# Mutating an antibody Fv against a bacterial DUF3253 domain-containing protein

Target, a bacterial DUF3253 domain-containing protein: MSDAAIREAILAAAVARGADKSLCPSEVARALAPEDWRPLMGRVRREAIALAREGRIEVLRKGRPVDPGAEIRGVIRLRIRP

Starting Fv, numbered sequentially along each chain: VH: EVKLHQSGAELVNPGASVKISCKAPGYTLLLQYVEWVKQRPGHGLEWIGEIIPQLGRTNYNEKFKDKATFTADTSSNTAYMQLSSLTSDDSAVYYCAKTTLLYWGQGTTVTVSS VL: DIELTQSPSSMYASLGERVTITCKASQDINKYFNWFQQKPGKSPKTLIYHTNSLLDGVPSRFSGSGSGQDYSLIISSLEFEDMGIYYCLQNSNGRFTFGGGTKLELK

All structures and effects on binding here are computed rather than measured, with each outcome reflecting how a structure prediction model judges the interface.

## 1. What does light N91L do in CDR-L3?

Prediction: Predicted binding is reduced, and the starting design remains the incumbent. Light N91 only grazes target R53 and E54, and with leucine the model cannot place the binder confidently. A hydrophobic side chain may suit these charged neighbours poorly.

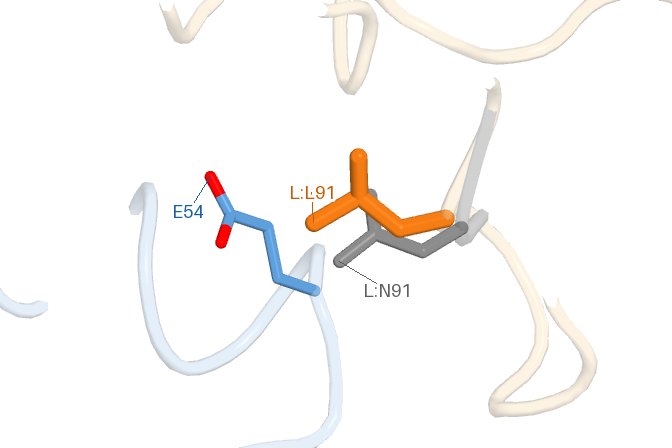
Light N91L overlaid on the incumbent's pose near target E54, with the old side chain gray, the new one orange and the target blue. Here and below, any dashes link polar atoms that lie close in one sampled model; the text goes by what most predictions agree on, which may be fewer bonds.

## 2. How does light N91R fare at the same position?

Prediction: This mutant is a poorer predicted binder than the incumbent. Arginine could in principle pair with target E54, but no reliable pose emerges. Both leucine and arginine are larger than asparagine, so space may be limited here.

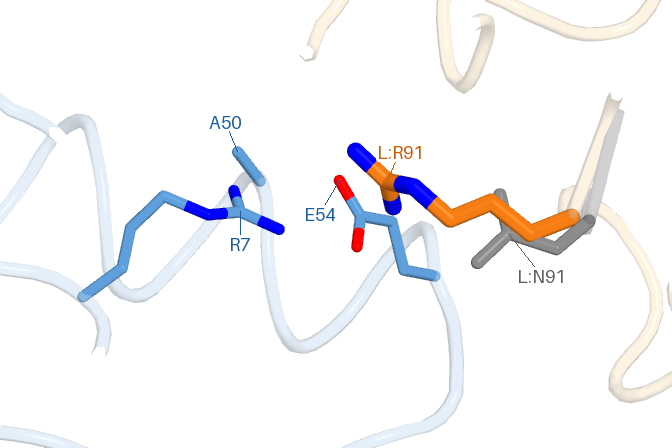
Light N91R overlaid on the incumbent's pose, with target R7, A50 and E54.

## 3. What follows from light N93P in CDR-L3?

Prediction: Predicted binding is greatly improved, and this mutant becomes the incumbent. The asparagine has no lasting contact with the target, whereas proline rests against target G55. Glycine leaves room for a close approach, and proline's ring may also hold the loop in a suitable shape.

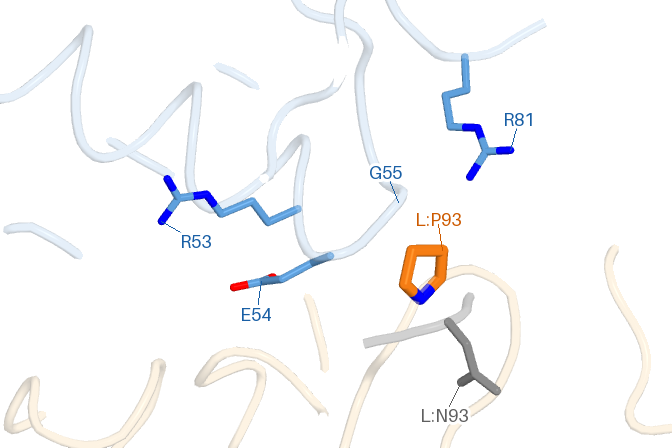
Light N93P with target R53, E54, G55 and R81.

## 4. What if heavy L55I, heavy T99N and light F96L come together?

Prediction: Predicted affinity decreases sharply, so none is kept. In the incumbent, heavy L55 lies against target V15 and I80, heavy T99 against target E8, and light F96 against target R56. The mutant has no dependable pose. Reshaping contacts in CDR-H2, CDR-H3 and CDR-L3 at once may spoil the fit, but no single mutation can be blamed.

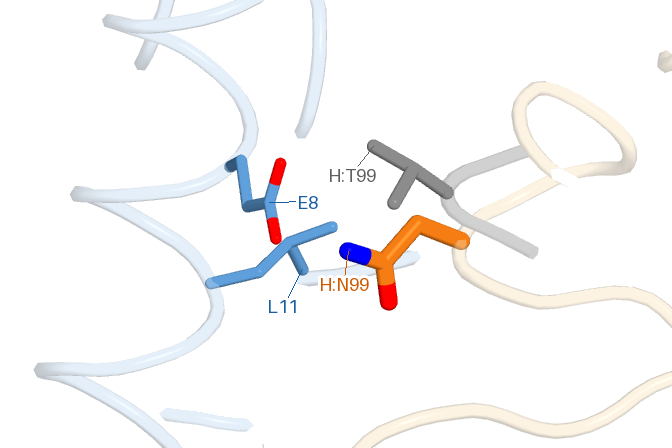
Heavy T99N with target E8 and L11.

## 5. What is the effect of light S92G in CDR-L3?

Prediction: The predicted effect is strongly negative, and the incumbent stands. Serine merely brushes target E54, too little to explain why the glycine mutant cannot be placed with confidence. Glycine's extra backbone freedom may loosen the loop.

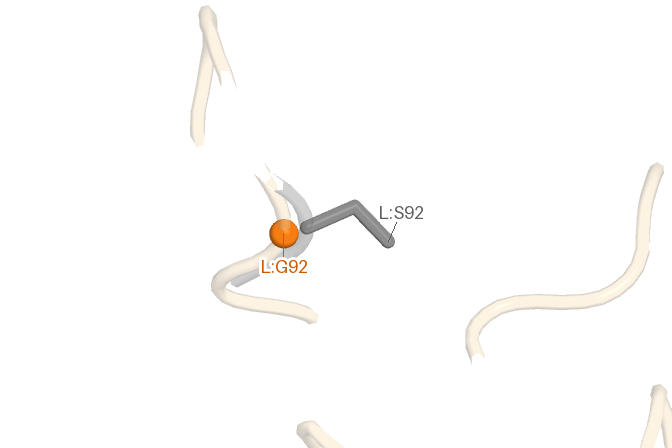
Light S92G overlaid on the incumbent's pose, with no target residue near enough to draw.

## 6. How does heavy Q32E in CDR-H1 compare?

Prediction: It is a much poorer predicted binder and is dropped. The glutamine sits against target E8 and hydrogen-bonds to its backbone, while the mutant's pose is uncertain. Glutamate lacks the amide's hydrogen-bond donor and would bring a negative charge beside target E8, both plausible penalties.

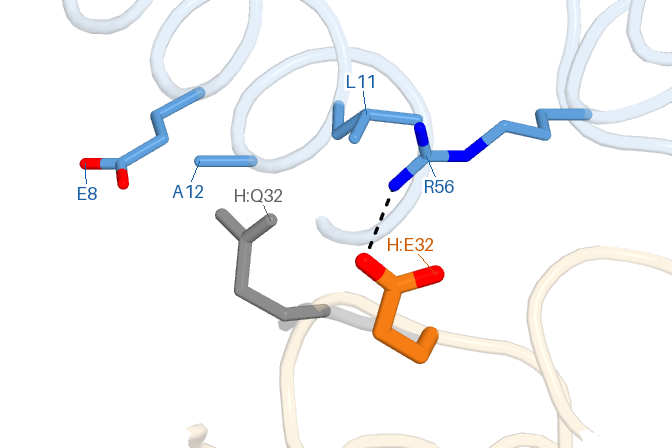
Heavy Q32E with target E8, L11, A12 and R56.

## 7. What do heavy T100V, light T51A and light S53R do jointly?

Prediction: Predicted affinity increases, and all three join the incumbent. In CDR-H3, heavy T100V exchanges a hydrogen bond to target R56 for packing against it. In CDR-L2, light position 51 has no stable target contact before or after. Light S53 also has none, but its replacement arginine forms a salt bridge with target E47, while approaching the like-charged target R46. Elsewhere, light Y49 loses its hydrogen bond to the target A4 backbone. The salt bridge may help, though the mutations' contributions cannot be separated.

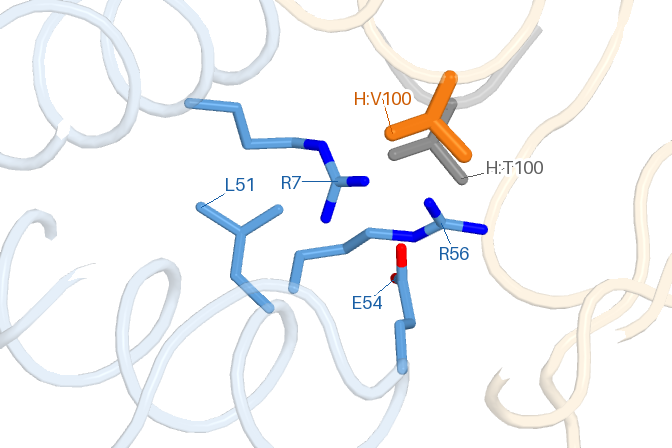
Heavy T100V with target R7, L51, E54 and R56.

## 8. What happens with light Y32A in CDR-L1?

Prediction: Predicted binding is improved, making this the incumbent. Tyrosine contacts target R53 and E54, while alanine keeps only E54. Light N30 now meets target R53, and light Y49 settles against target A4 and regains its bond to that backbone. Heavy R57 loses its hydrogen bond to the target P82 backbone. Removing the bulky ring may let the light chain sit more snugly.

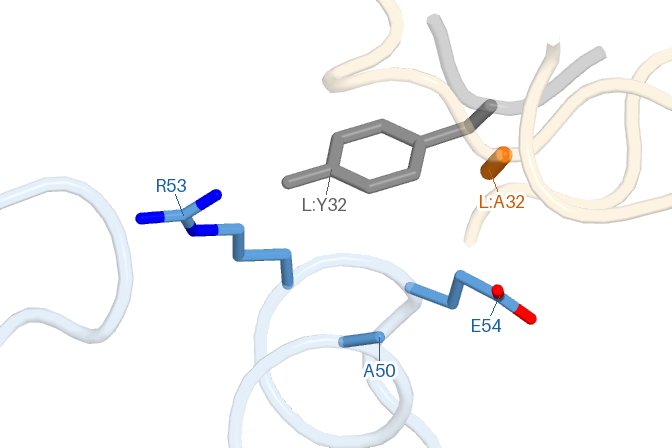
Light Y32A with target A50, R53 and E54.

## 9. What does the framework mutation light Y49N do?

Prediction: Predicted binding is greatly reduced, so tyrosine stays. Besides hydrogen-bonding to target A4, it covers target A4 and R7, whereas asparagine scarcely reaches R7. Light H50 also loses its hold on target E54, and light N30 on target R53. New contacts, including heavy L102 with target A4, apparently cannot compensate.

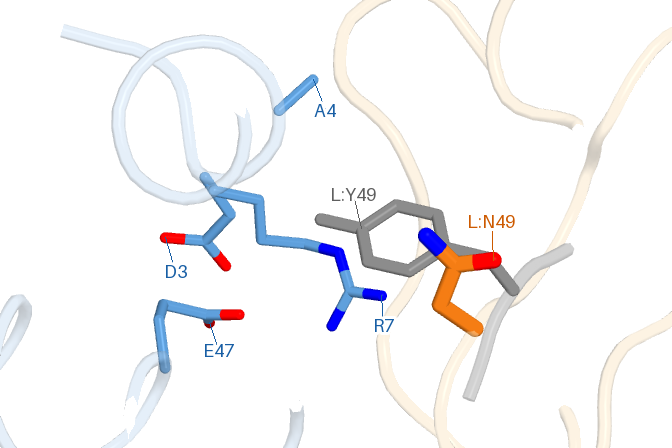
Light Y49N with target D3, A4, R7 and E47.

## 10. How does heavy E50D in CDR-H2 fare?

Prediction: Predicted binding is essentially unchanged, and the incumbent is retained. Either acid forms a salt bridge with target R56, with some shifts in light-chain packing. Charge seems to matter more here than side-chain length.

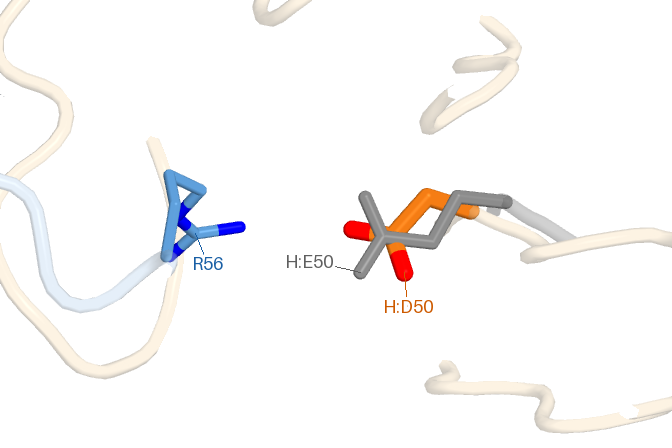
Heavy E50D with target R56.

## 11. What comes of light Y49I in the framework?

Prediction: Predicted affinity decreases, and the mutation is discarded. Isoleucine still presses against target R7 but loses tyrosine's packing and hydrogen bond at target A4. Light H50 again parts from target E54. The retained R7 contact may explain why the penalty is smaller than with asparagine.

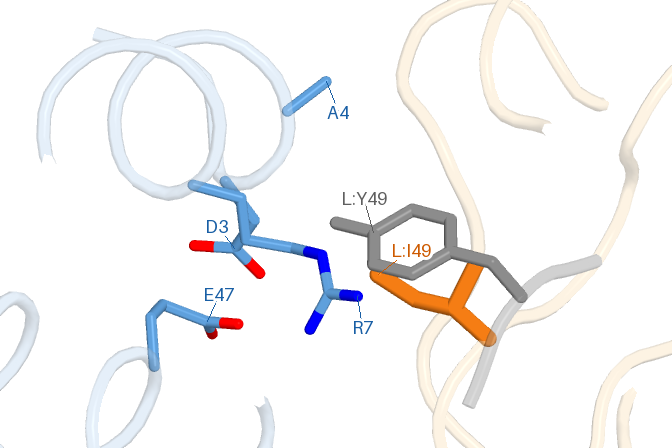
Light Y49I with target D3, A4, R7 and E47.

## 12. What does light F96L in CDR-L3 do alone?

Prediction: The predicted effect is about neutral, and phenylalanine stays. Its ring lies against target R56, which leucine only skims, and light N30 loses contact with target R53. This tolerance casts suspicion on the heavy mutations in mutant 4, although the background differs and the mutations could interact.

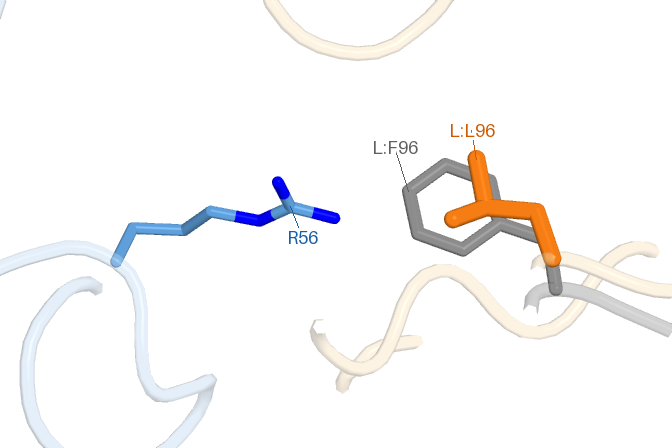
Light F96L with target R56.

## 13. What results from combining heavy Y33N, heavy Y103F and light N91D?

Prediction: This is a far poorer predicted binder, and the incumbent holds. In CDR-H1, heavy Y33N gives up packing against target L11 and R56. In CDR-H3, heavy Y103 faintly contacts target A4 and E8, and phenylalanine only E8. Light D91 keeps the backbone hydrogen bond to target R56 and adds a salt bridge to it, but lies near the like-charged target E54. Contacts around target E8 also rearrange. Lost aromatic packing and charge repulsion are possible causes, neither tested alone.

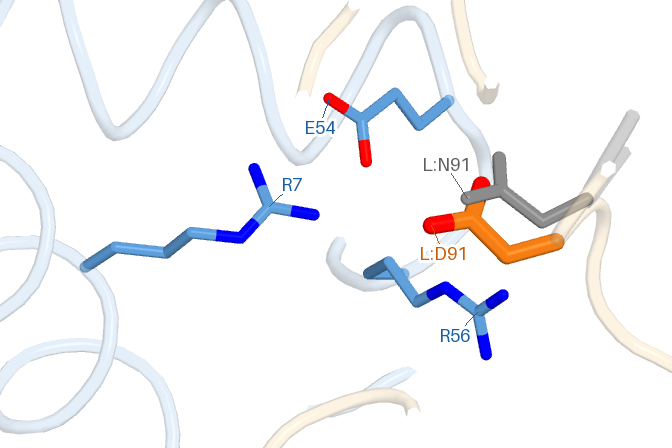
Light N91D with target R7, E54 and R56.

## 14. What is the effect of light N30M in CDR-L1?

Prediction: Predicted affinity stays about level, so the mutation is not kept. Asparagine rests on target R53, while methionine only brushes target R53 and G69. Light H50 shifts its packing from target E54 to R53, and light N91 loses its backbone bond to target R56. This part of the interface appears to tolerate some rearrangement.

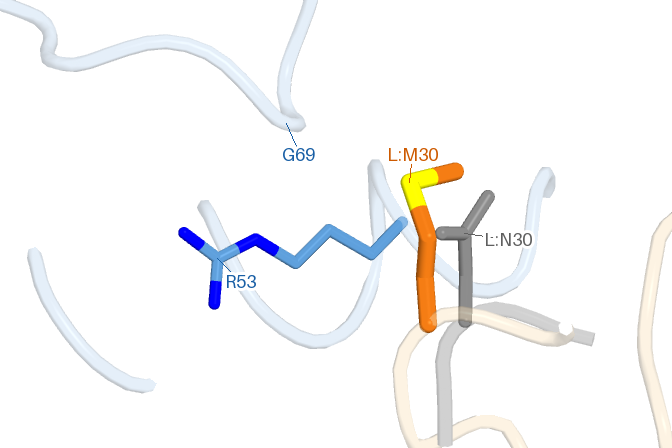
Light N30M with target R53 and G69.

## 15. How does heavy R57K in CDR-H2 compare?

Prediction: Predicted binding is much the same, and arginine remains. Lysine preserves the contact with target P82 but not the hydrogen bond to the target R81 backbone. Heavy I52 gains packing against target P82, which may offset the loss.

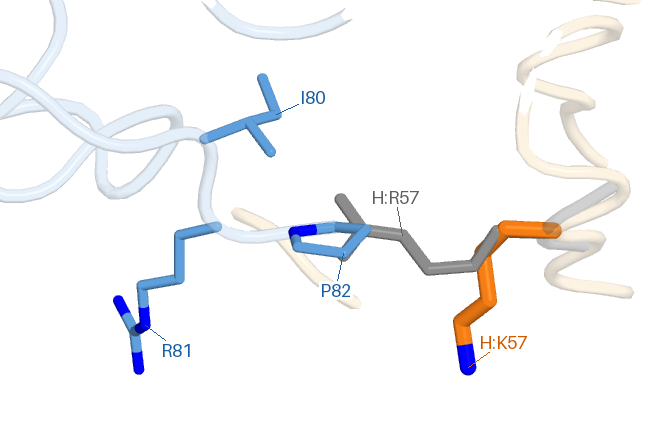
Heavy R57K with target I80, R81 and P82.

## 16. What happens with heavy T28R in CDR-H1?

Prediction: Predicted binding is effectively unchanged, leaving the incumbent in place. Neither side chain engages the target consistently, so the added charge seems to find no partner. Light N30 loses its contact with target R53 at no evident cost.

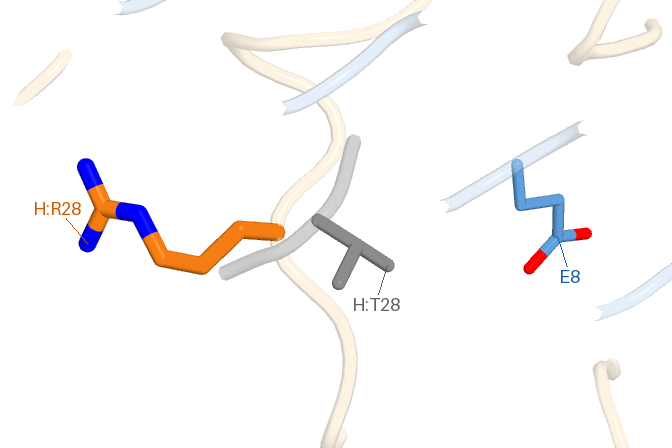
Heavy T28R with target E8.

## Which design comes out best?

Mutant 8 is the best overall and a far better predicted binder than the start, with a confidently modelled interface. It carries heavy T100V and light Y32A, T51A, S53R and N93P.

Its sequence: VH: EVKLHQSGAELVNPGASVKISCKAPGYTLLLQYVEWVKQRPGHGLEWIGEIIPQLGRTNYNEKFKDKATFTADTSSNTAYMQLSSLTSDDSAVYYCAKTVLLYWGQGTTVTVSS VL: DIELTQSPSSMYASLGERVTITCKASQDINKAFNWFQQKPGKSPKTLIYHANRLLDGVPSRFSGSGSGQDYSLIISSLEFEDMGIYYCLQNSPGRFTFGGGTKLELK

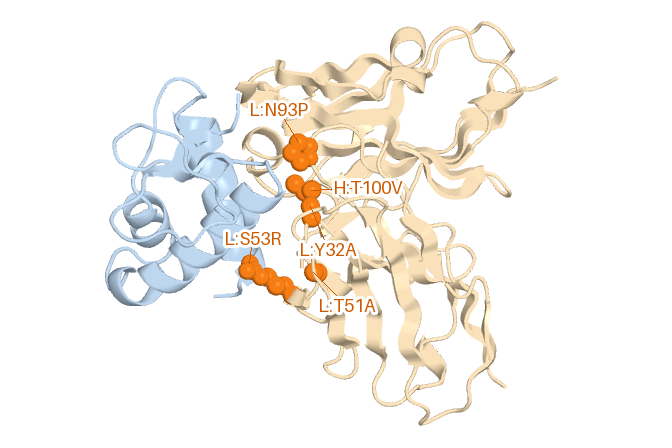
The final complex, with the target pale blue, the binder pale orange and side chains that differ from the start as orange spheres.

## What does this target want from a binder?

The predictions favor surrounding target R56 with an acid at heavy 50, either glutamate or aspartate, and packing from heavy Y33, heavy V100 and light F96, where leucine is tolerated. Target E8 is met by a salt bridge from heavy K98 and a neutral hydrogen-bond donor, heavy Q32. Heavy L31, I52 and L55 cover the hydrophobic patch around target V15.

On the light chain, the predictions favor tyrosine at 49 to span target A4 and R7, a small residue at 32 beside target E54, and proline at 93 against target G55. Arginine at light 53 pairs with target E47, though its benefit is seen only in combination.

They disfavor an acid at heavy 32, leucine or arginine at light 91, glycine at light 92, and shorter, nonaromatic side chains at light 49. Removing the heavy Y33 ring also looks risky, though that evidence comes from a combined mutant.